Reading a minibinder's interface, side chain by side chain

The binder covers a helical face of a phosphopantetheine attachment protein from Paenibacillus, along with the adjoining loops. This surface combines nonpolar leucine, methionine and valine side chains with many acidic ones. All structures and effects on binding described here are computed estimates, not measurements.

Target sequence: MKTVTVEQRMIRLLSSEGCGVLPQSEIGRDSKLFDLGFDSLRYMELIVLLEEELGIEVPDGMLEIDSNTTVSELVRVVSRREP

Starting binder, 94 residues: SRPKSLAKRTKALISATLSEFDVAEEPRAKMYTVLRIADEVLDKRPEDVTRGDLERVYEHFSDLVDSYKAHMPNEEIAVDIMTRLLNMVRDELN

Modelled complex:
Amino acid sequence: MKTVTVEQRMIRLLSSEGCGVLPQSEIGRDSKLFDLGFDSLRYMELIVLLEEELGIEVPDGMLEIDSNTTVSELVRVVSRREP
Amino acid sequence: SRPKSLAKRTKALISATLSEFDVAEEPRAKMYTVLRIADEVLDKRPEDVTRGDLERVYEHFSDLVDSYKAHMPNEEIAVDIMTRLLNMVRDELN
């Protein structure tokens, strides 16, 4: 089995296979979390799942969802935490 | 620090839950209690945070989770997240 990238893991978690509502095929790098159907509670679920699966802590400033937060921003933040 | 990180996450989850739901009176009052206790931990310098501080968060958060389950049984997502986070707090104490 090939290693799954951080971006691929993020898209799975954001999808209906994780804590989201849309299939992976409808999630792009520039998608905003609010447009993907995320609210504050689903976002906290995402954060908890990310930290559990990747063994990281997201920055405190990212514990609250921003209406403009995009998939690529999340990937970038998480990728900096994984060398 | 891990205890402050857990207190922040507890506070954020409770705030998100209050934002999304009209929470029944009993668990809602307990939510405000846990928020105050979490803030007391967050107001300390990292070197001043004790194991007892985290134990206090755990005890009140556990009490909240029990009350929330009893009064909000159909809110399965919120209960699952609360339980996961409560278990993370417990694991830090062990």
């Amino acid at each position: 089995m090939k290693t799954v990238t951080v971006e691929q893991r993020m898209i799975r978690l954001l999808s209906s296979e994780g804590c989201g509502v849309l299939p992976q095929s409808e999630i792009g790098r520039d998608s905003k979390l609010f447009d993907l159907g995320f609210d504050s509670l689903r976002y906290m679920e995402l954060i908890v799942l990310l930290e559990e699966e990747l063994g990281i802590e997201v920055p405190d400033g990212m514990l609250e969802i921003d209406s403009n937060t995009t998939v690529s921003e999340l990937v970038r933040v998480v990728s900096r935490r994984e060398p | 620090s891990r205890p402050k990180s857990l207190a922040k996450r507890t506070k954020a989850l409770i705030s998100a839950t209050l934002s999304e739901f009209d929470v029944a009176e009993e668990p809602r009052a307990k939510m405000y209690t846990v928020l105050r206790i979490a803030d007391e931990v967050l107001d300390k310098r990292p070197e001043d945070v004790t194991r007892g501080d985290l134990e206090r968060v755990y005890e009140h958060f556990s009490d909240l989770v029990d009350s929330y389950k009893a009064h909000m049984p159909n809110e399965e997502i919120a209960v699952d997240i609360m339980t996961r986070l409560l278990n993370m707090v417990r694991d830090e104490l062990n």

The binder meets the target mainly through its first and fourth helices. Each trial alters the reference, meaning the best design so far, and is compared with it. Substitutions carry forward only when the variant becomes the reference.

Q: Binder Glu20, in helix 1, lies against the target's Asp39 despite their like charges. Is E20W predicted to bind more poorly than the starting design?

A: Yes, far more poorly. No reliable bound arrangement emerges. Tryptophan removes the charge conflict but is probably too bulky for this spot.

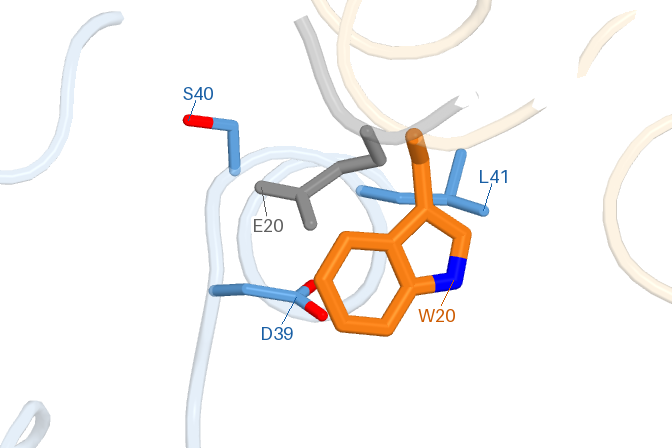
E20W beside target Asp39, Ser40 and Leu41, with the old side chain gray, the new one orange and target residues blue. In every panel, a dashed line is a polar contact in that particular model; the discussion ignores those that don't recur across predictions.

Q: Binder Ala16, in helix 1, rests on target Ser40. Could A16G weaken the interaction?

A: Yes, the predicted loss is large, and the binder's placement becomes uncertain. Glycine removes the contacting methyl group and probably makes the helix less stable.

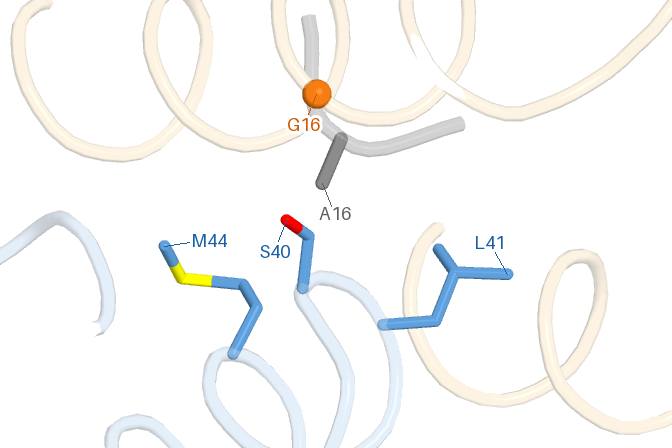
A16G with target Ser40, Leu41 and Met44.

Q: Binder Ile77, in helix 4, grazes target Leu41, Arg42 and Glu45. How would I77V change engagement?

A: Predicted engagement stays about the same. Valine still brushes Leu41 and Glu45, so the lost methyl group apparently contributes little.

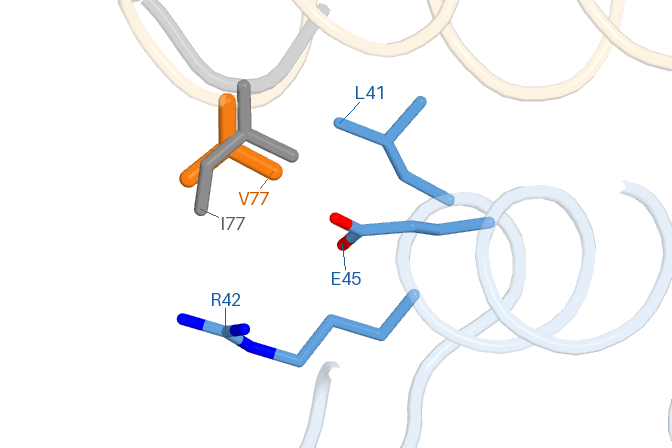
I77V with target Leu41, Arg42 and Glu45.

Q: Binder Asn74 sits in a loop without lasting target contact. Does N74D help or hurt?

A: Neither, by prediction. Aspartate also finds no steady partner, and its charge is probably too distant from the acidic surface to matter.

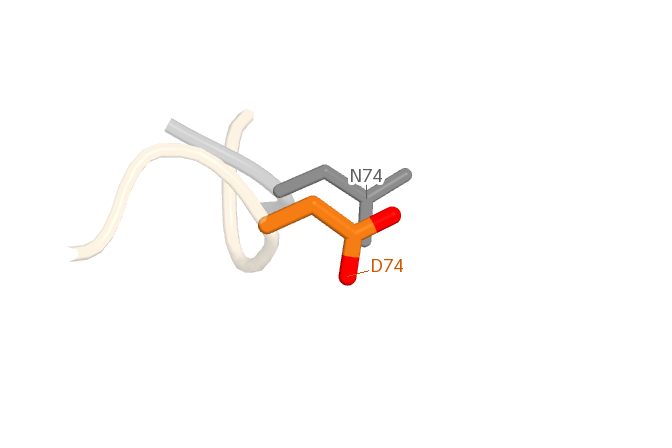
N74D, with no target residue near enough to draw.

Q: In binder helix 1, Ala12 touches target Met44 and Ala16 touches target Ser40. Is a variant with both A12V and A16G a better binder than the reference?

A: No, it is predicted to be poorer. Val12 reaches target Met44, Leu63 and Glu64, while Gly16 only skims Ser40. Binder Lys8 and Arg9 lose their salt bridges to target Asp60; Lys8 turns to Glu64, and binder Ser5 hydrogen-bonds to Asp60. The loss is milder than with A16G alone, so valine may partly compensate for glycine.

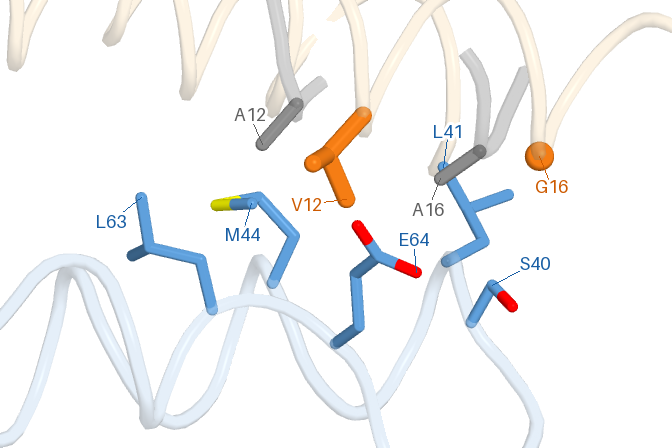
A12V and A16G with target Ser40, Leu41, Met44, Leu63 and Glu64.

Q: Binder Arg84, in helix 4, lies across target Val48 and Leu49 and forms a salt bridge with target Glu52. Is binding enhanced by R84F?

A: No, predicted binding is greatly diminished, with no dependable docking. Arginine offers both a nonpolar stem and a charged tip, which probably suits this boundary between greasy and acidic surface. Phenylalanine cannot supply the charge.

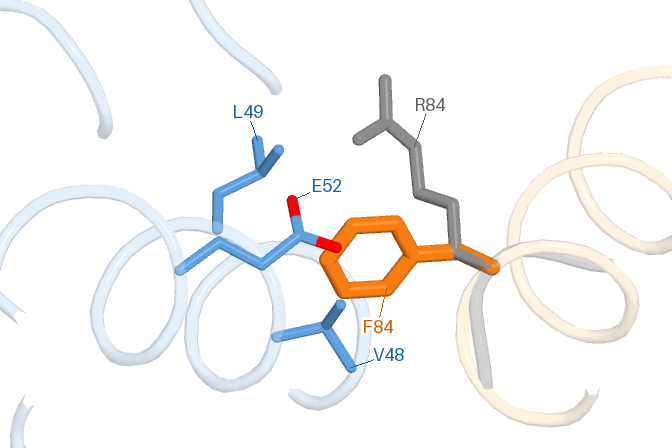
R84F laid onto the earlier design's pose, with target Val48, Leu49 and Glu52.

Q: Binder Lys8, in helix 1, touches target Leu63 and forms a salt bridge with target Asp60. Is it true, as one might suppose, that K8A binds more poorly?

A: No, it is predicted to bind more strongly and becomes the reference. Ala8 hardly reaches either residue, but binder Ala12 now meets Leu63. Removing a long, flexible side chain may let the helix settle better, outweighing an exposed salt bridge.

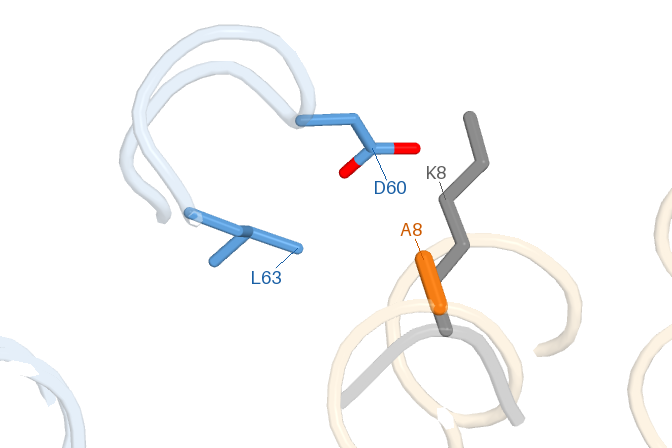
K8A with target Asp60 and Leu63.

Q: Binder Ala12 now nestles against target Met44 and Leu63. Could A12N weaken the interaction?

A: Yes, it is expected to weaken it severely. Asparagine touches the same residues, so the contacts alone do not explain the loss. A likely cost is burying a polar amide against nonpolar side chains that cannot replace its hydrogen bonds to water.

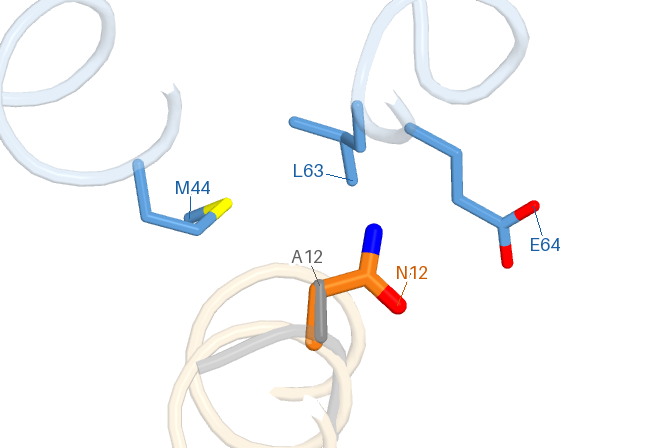
A12N with target Met44, Leu63 and Glu64.

Q: Binder Ser5, in helix 1, touches and hydrogen-bonds to target Glu57. How would S5H change engagement?

A: Modelled engagement is essentially unchanged. Histidine stays against Glu57 but hydrogen-bonds to target Glu51. Binder Arg2 loses its salt bridge to Glu57, while binder Glu20 gains contact with target Ser40, so gains and losses may cancel.

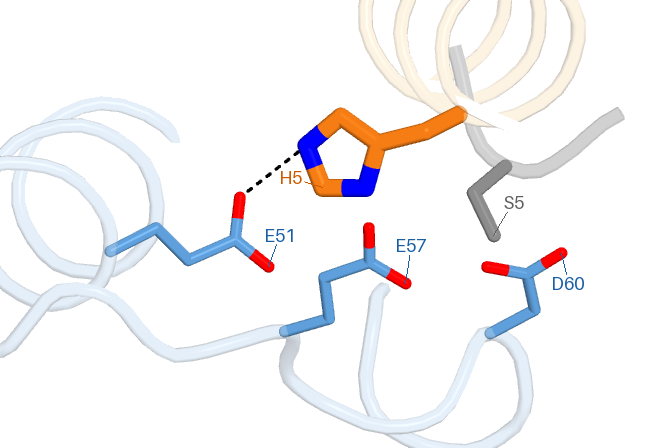
S5H with target Glu51, Glu57 and Asp60.

Q: Binder Met88, in helix 4, leans on target Glu52. Does M88R help or hurt?

A: It helps predicted binding, and the variant becomes the reference. Arg88 forms a salt bridge with target Glu51. A positive side chain plausibly suits this acidic edge better than a nonpolar one.

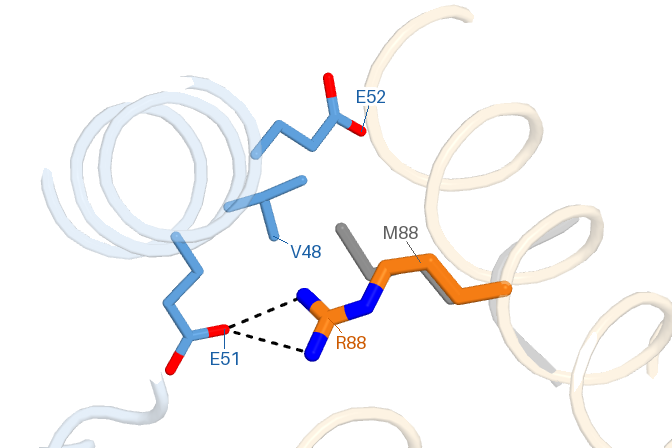
M88R with target Val48, Glu51 and Glu52.

Q: Binder Ala16 still sits against target Ser40. Is the A16V version a better binder?

A: No, the two are predicted to be on par. Val16 adds target Leu41, and binder Ile77, Ile81 and Leu85 pick up target Arg42, Met44 and Val48, respectively. The position seems to need a side chain, but these extra contacts bring no clear benefit.

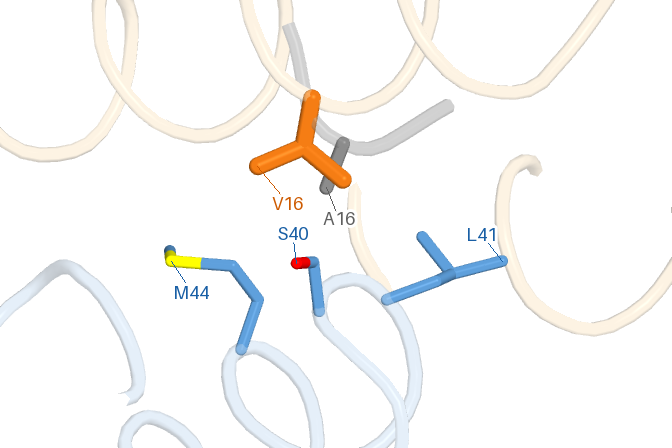
A16V with target Ser40, Leu41 and Met44.

Q: Binder Phe21, in a loop, presses on target Leu41. Is binding enhanced by F21V?

A: Yes, computed binding improves, making this the reference. Val21 only grazes Leu41, but binder Glu20 now hydrogen-bonds to the side chain and backbone of target Ser40. Removing the ring may give its neighbor room to make those bonds.

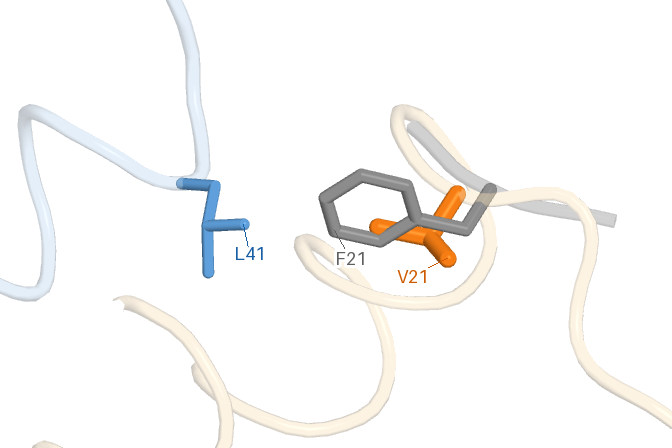
F21V with target Leu41.

Q: Binder Ser15, in helix 1, has no consistent target contact. Does S15R bind more poorly than the reference?

A: No, predicted binding is comparable. Arg15 pairs with target Glu64, and binder Glu20 adds packing against target Ser40. The new salt bridge may only just repay the cost of ordering arginine and displacing water.

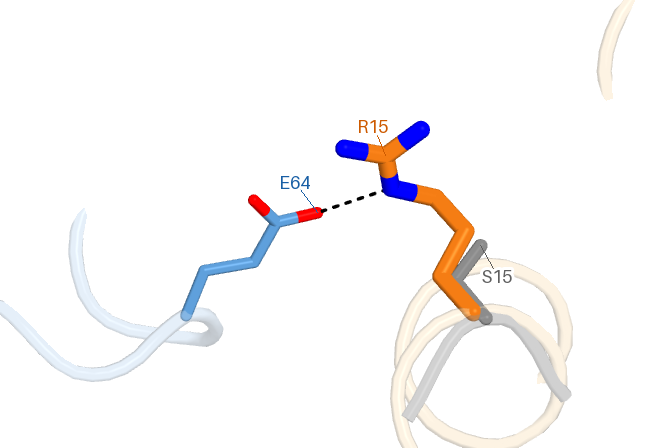
S15R with target Glu64.

Q: Binder Glu20 now touches target Asp39 and Leu41 and hydrogen-bonds to target Ser40. Could E20V weaken the interaction?

A: Unlikely; it is expected to stay similar. Valine keeps the Asp39 and Leu41 contacts, and binder Ile77 gains target Arg42. Relief from charge repulsion may offset the lost hydrogen bonds.

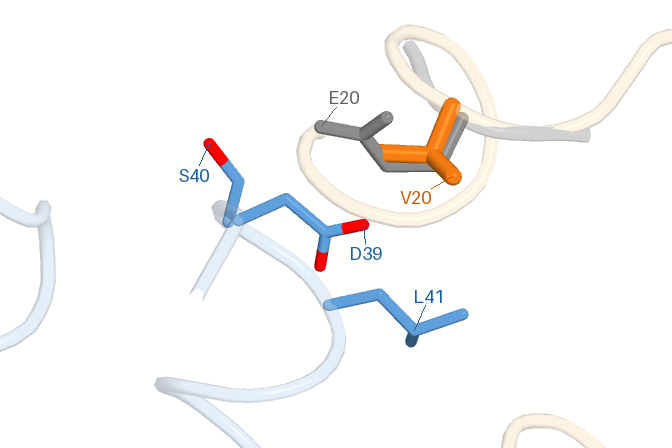
E20V with target Asp39, Ser40 and Leu41.

Q: Binder Glu20 thus remains bonded to target Ser40, beside target Asp39 and Leu41. How would E20N change engagement?

A: Predicted engagement barely moves. Asparagine keeps the packing and the bond to the Ser40 side chain, but loses the backbone bond. Binder Ala16 reaches Leu41, and binder Arg88 hydrogen-bonds to the backbone of target Val48. Given the tryptophan result, size appears to matter more than charge here.

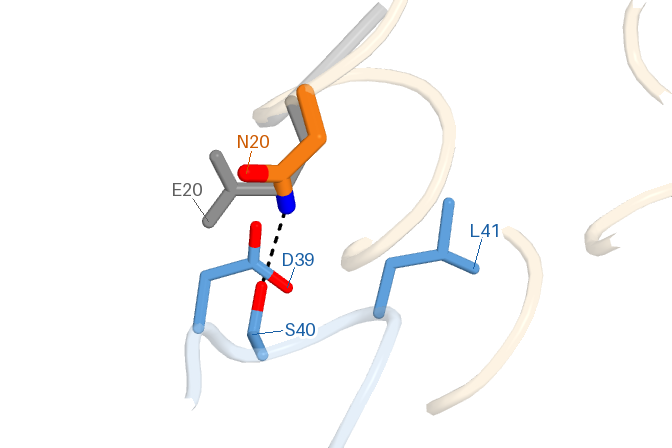
E20N with target Asp39, Ser40 and Leu41.

Q: Binder Arg88 forms a salt bridge with target Glu51. Does R88Q help or hurt?

A: Neither, as modelled. Glutamine hydrogen-bonds to target Glu52 instead. Arginine's advantage over methionine may therefore come from offering these acids a polar partner, with a full charge optional.

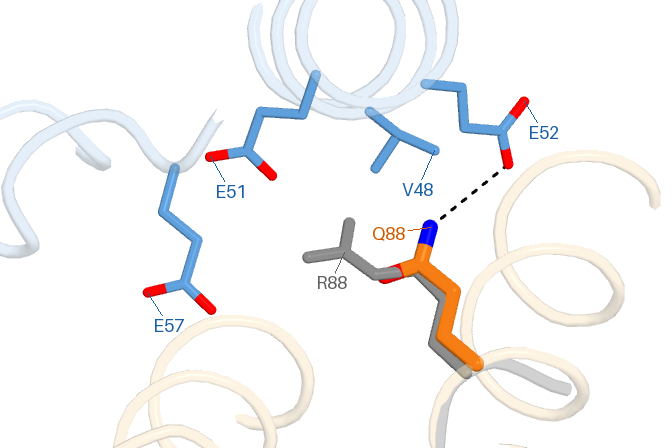
R88Q with target Val48, Glu51, Glu52 and Glu57.

Q: Binder Ser15 lacks a steady partner, while binder Ile81, in helix 4, touches target Glu45 and Val48. Do S15R and I81T together make a better binder?

A: Yes, the variant is predicted to be better and becomes the reference. Arg15 pairs with target Glu64, Thr81 keeps Val48 but leaves Glu45, and binder Ile77 gains target Arg42. Since S15R alone changes little, I81T appears to tip the balance, perhaps by removing nonpolar bulk beside an acid. Whether it needs Arg15 is untested.

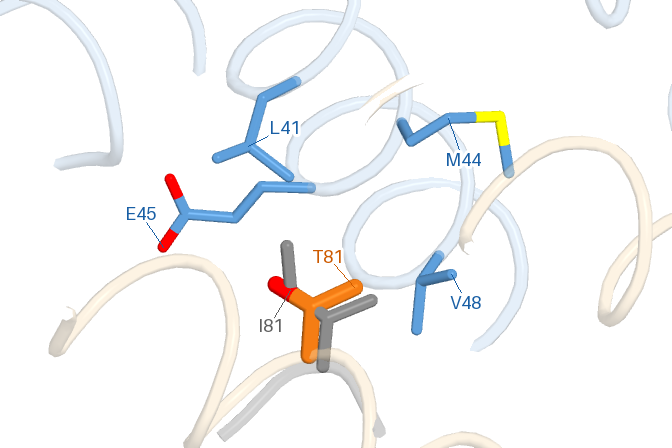
I81T with target Leu41, Met44, Glu45 and Val48.

Q: Binder Leu13, in helix 1, contacts target Met44. Is binding enhanced by L13S?

A: No, predicted binding is essentially unaltered. Serine scarcely reaches Met44, and binder Thr81 loses target Val48. However, binder Arg9, Ala16 and Glu20 gain packing with target Met44, Leu41 and Ser40, respectively, which may compensate.

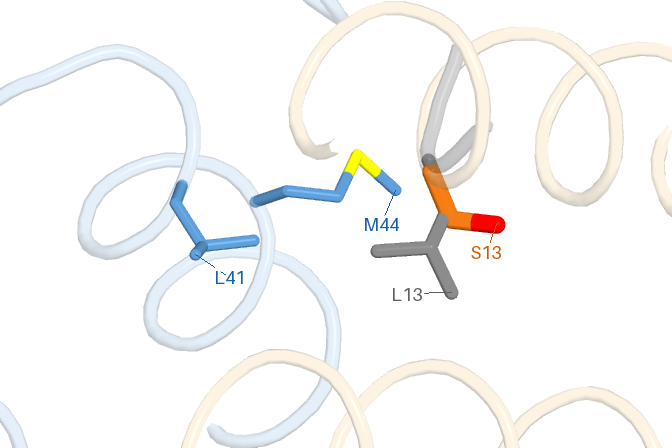
L13S with target Leu41 and Met44.

The best design overall carries K8A, S15R, F21V, I81T and M88R, and its predicted binding is far better than that of the start.

Its sequence: SRPKSLAARTKALIRATLSEVDVAEEPRAKMYTVLRIADEVLDKRPEDVTRGDLERVYEHFSDLVDSYKAHMPNEEIAVDTMTRLLNRVRDELN

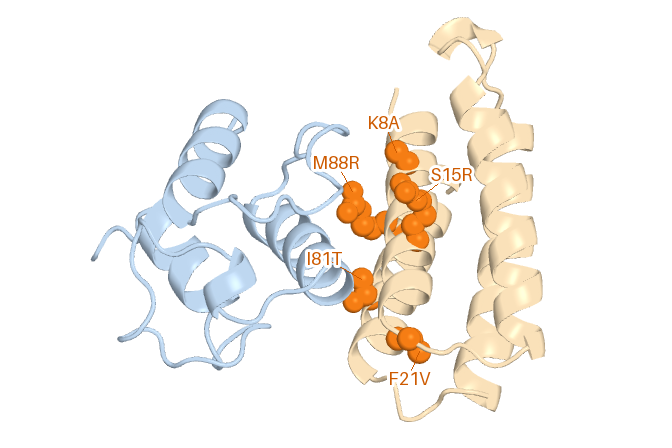
The whole final complex, with the target pale blue, the binder pale orange and side chains that differ from the start as orange spheres.

The predictions favor a binder that covers the target's nonpolar patch with compact side chains and meets the surrounding acids with positive or polar ones. On helix 1, position 12 wants a small nonpolar residue against target Met44 and Leu63, and position 16 wants alanine or valine against target Ser40. On helix 4, Arg84 spans target Val48, Leu49 and Glu52, while arginine or glutamine suits position 88. Binder Arg9 bridges target Glu51 and Asp60, although no substitution tests its importance.

Smaller residues are favored at binder positions 8 and 21, as is threonine at 81 alongside Arg15. Position 20 accepts glutamate, asparagine or valine. The predictions argue against tryptophan at 20, glycine at 16, asparagine at 12 and phenylalanine at 84, and against assuming that an added contact or salt bridge must improve a design.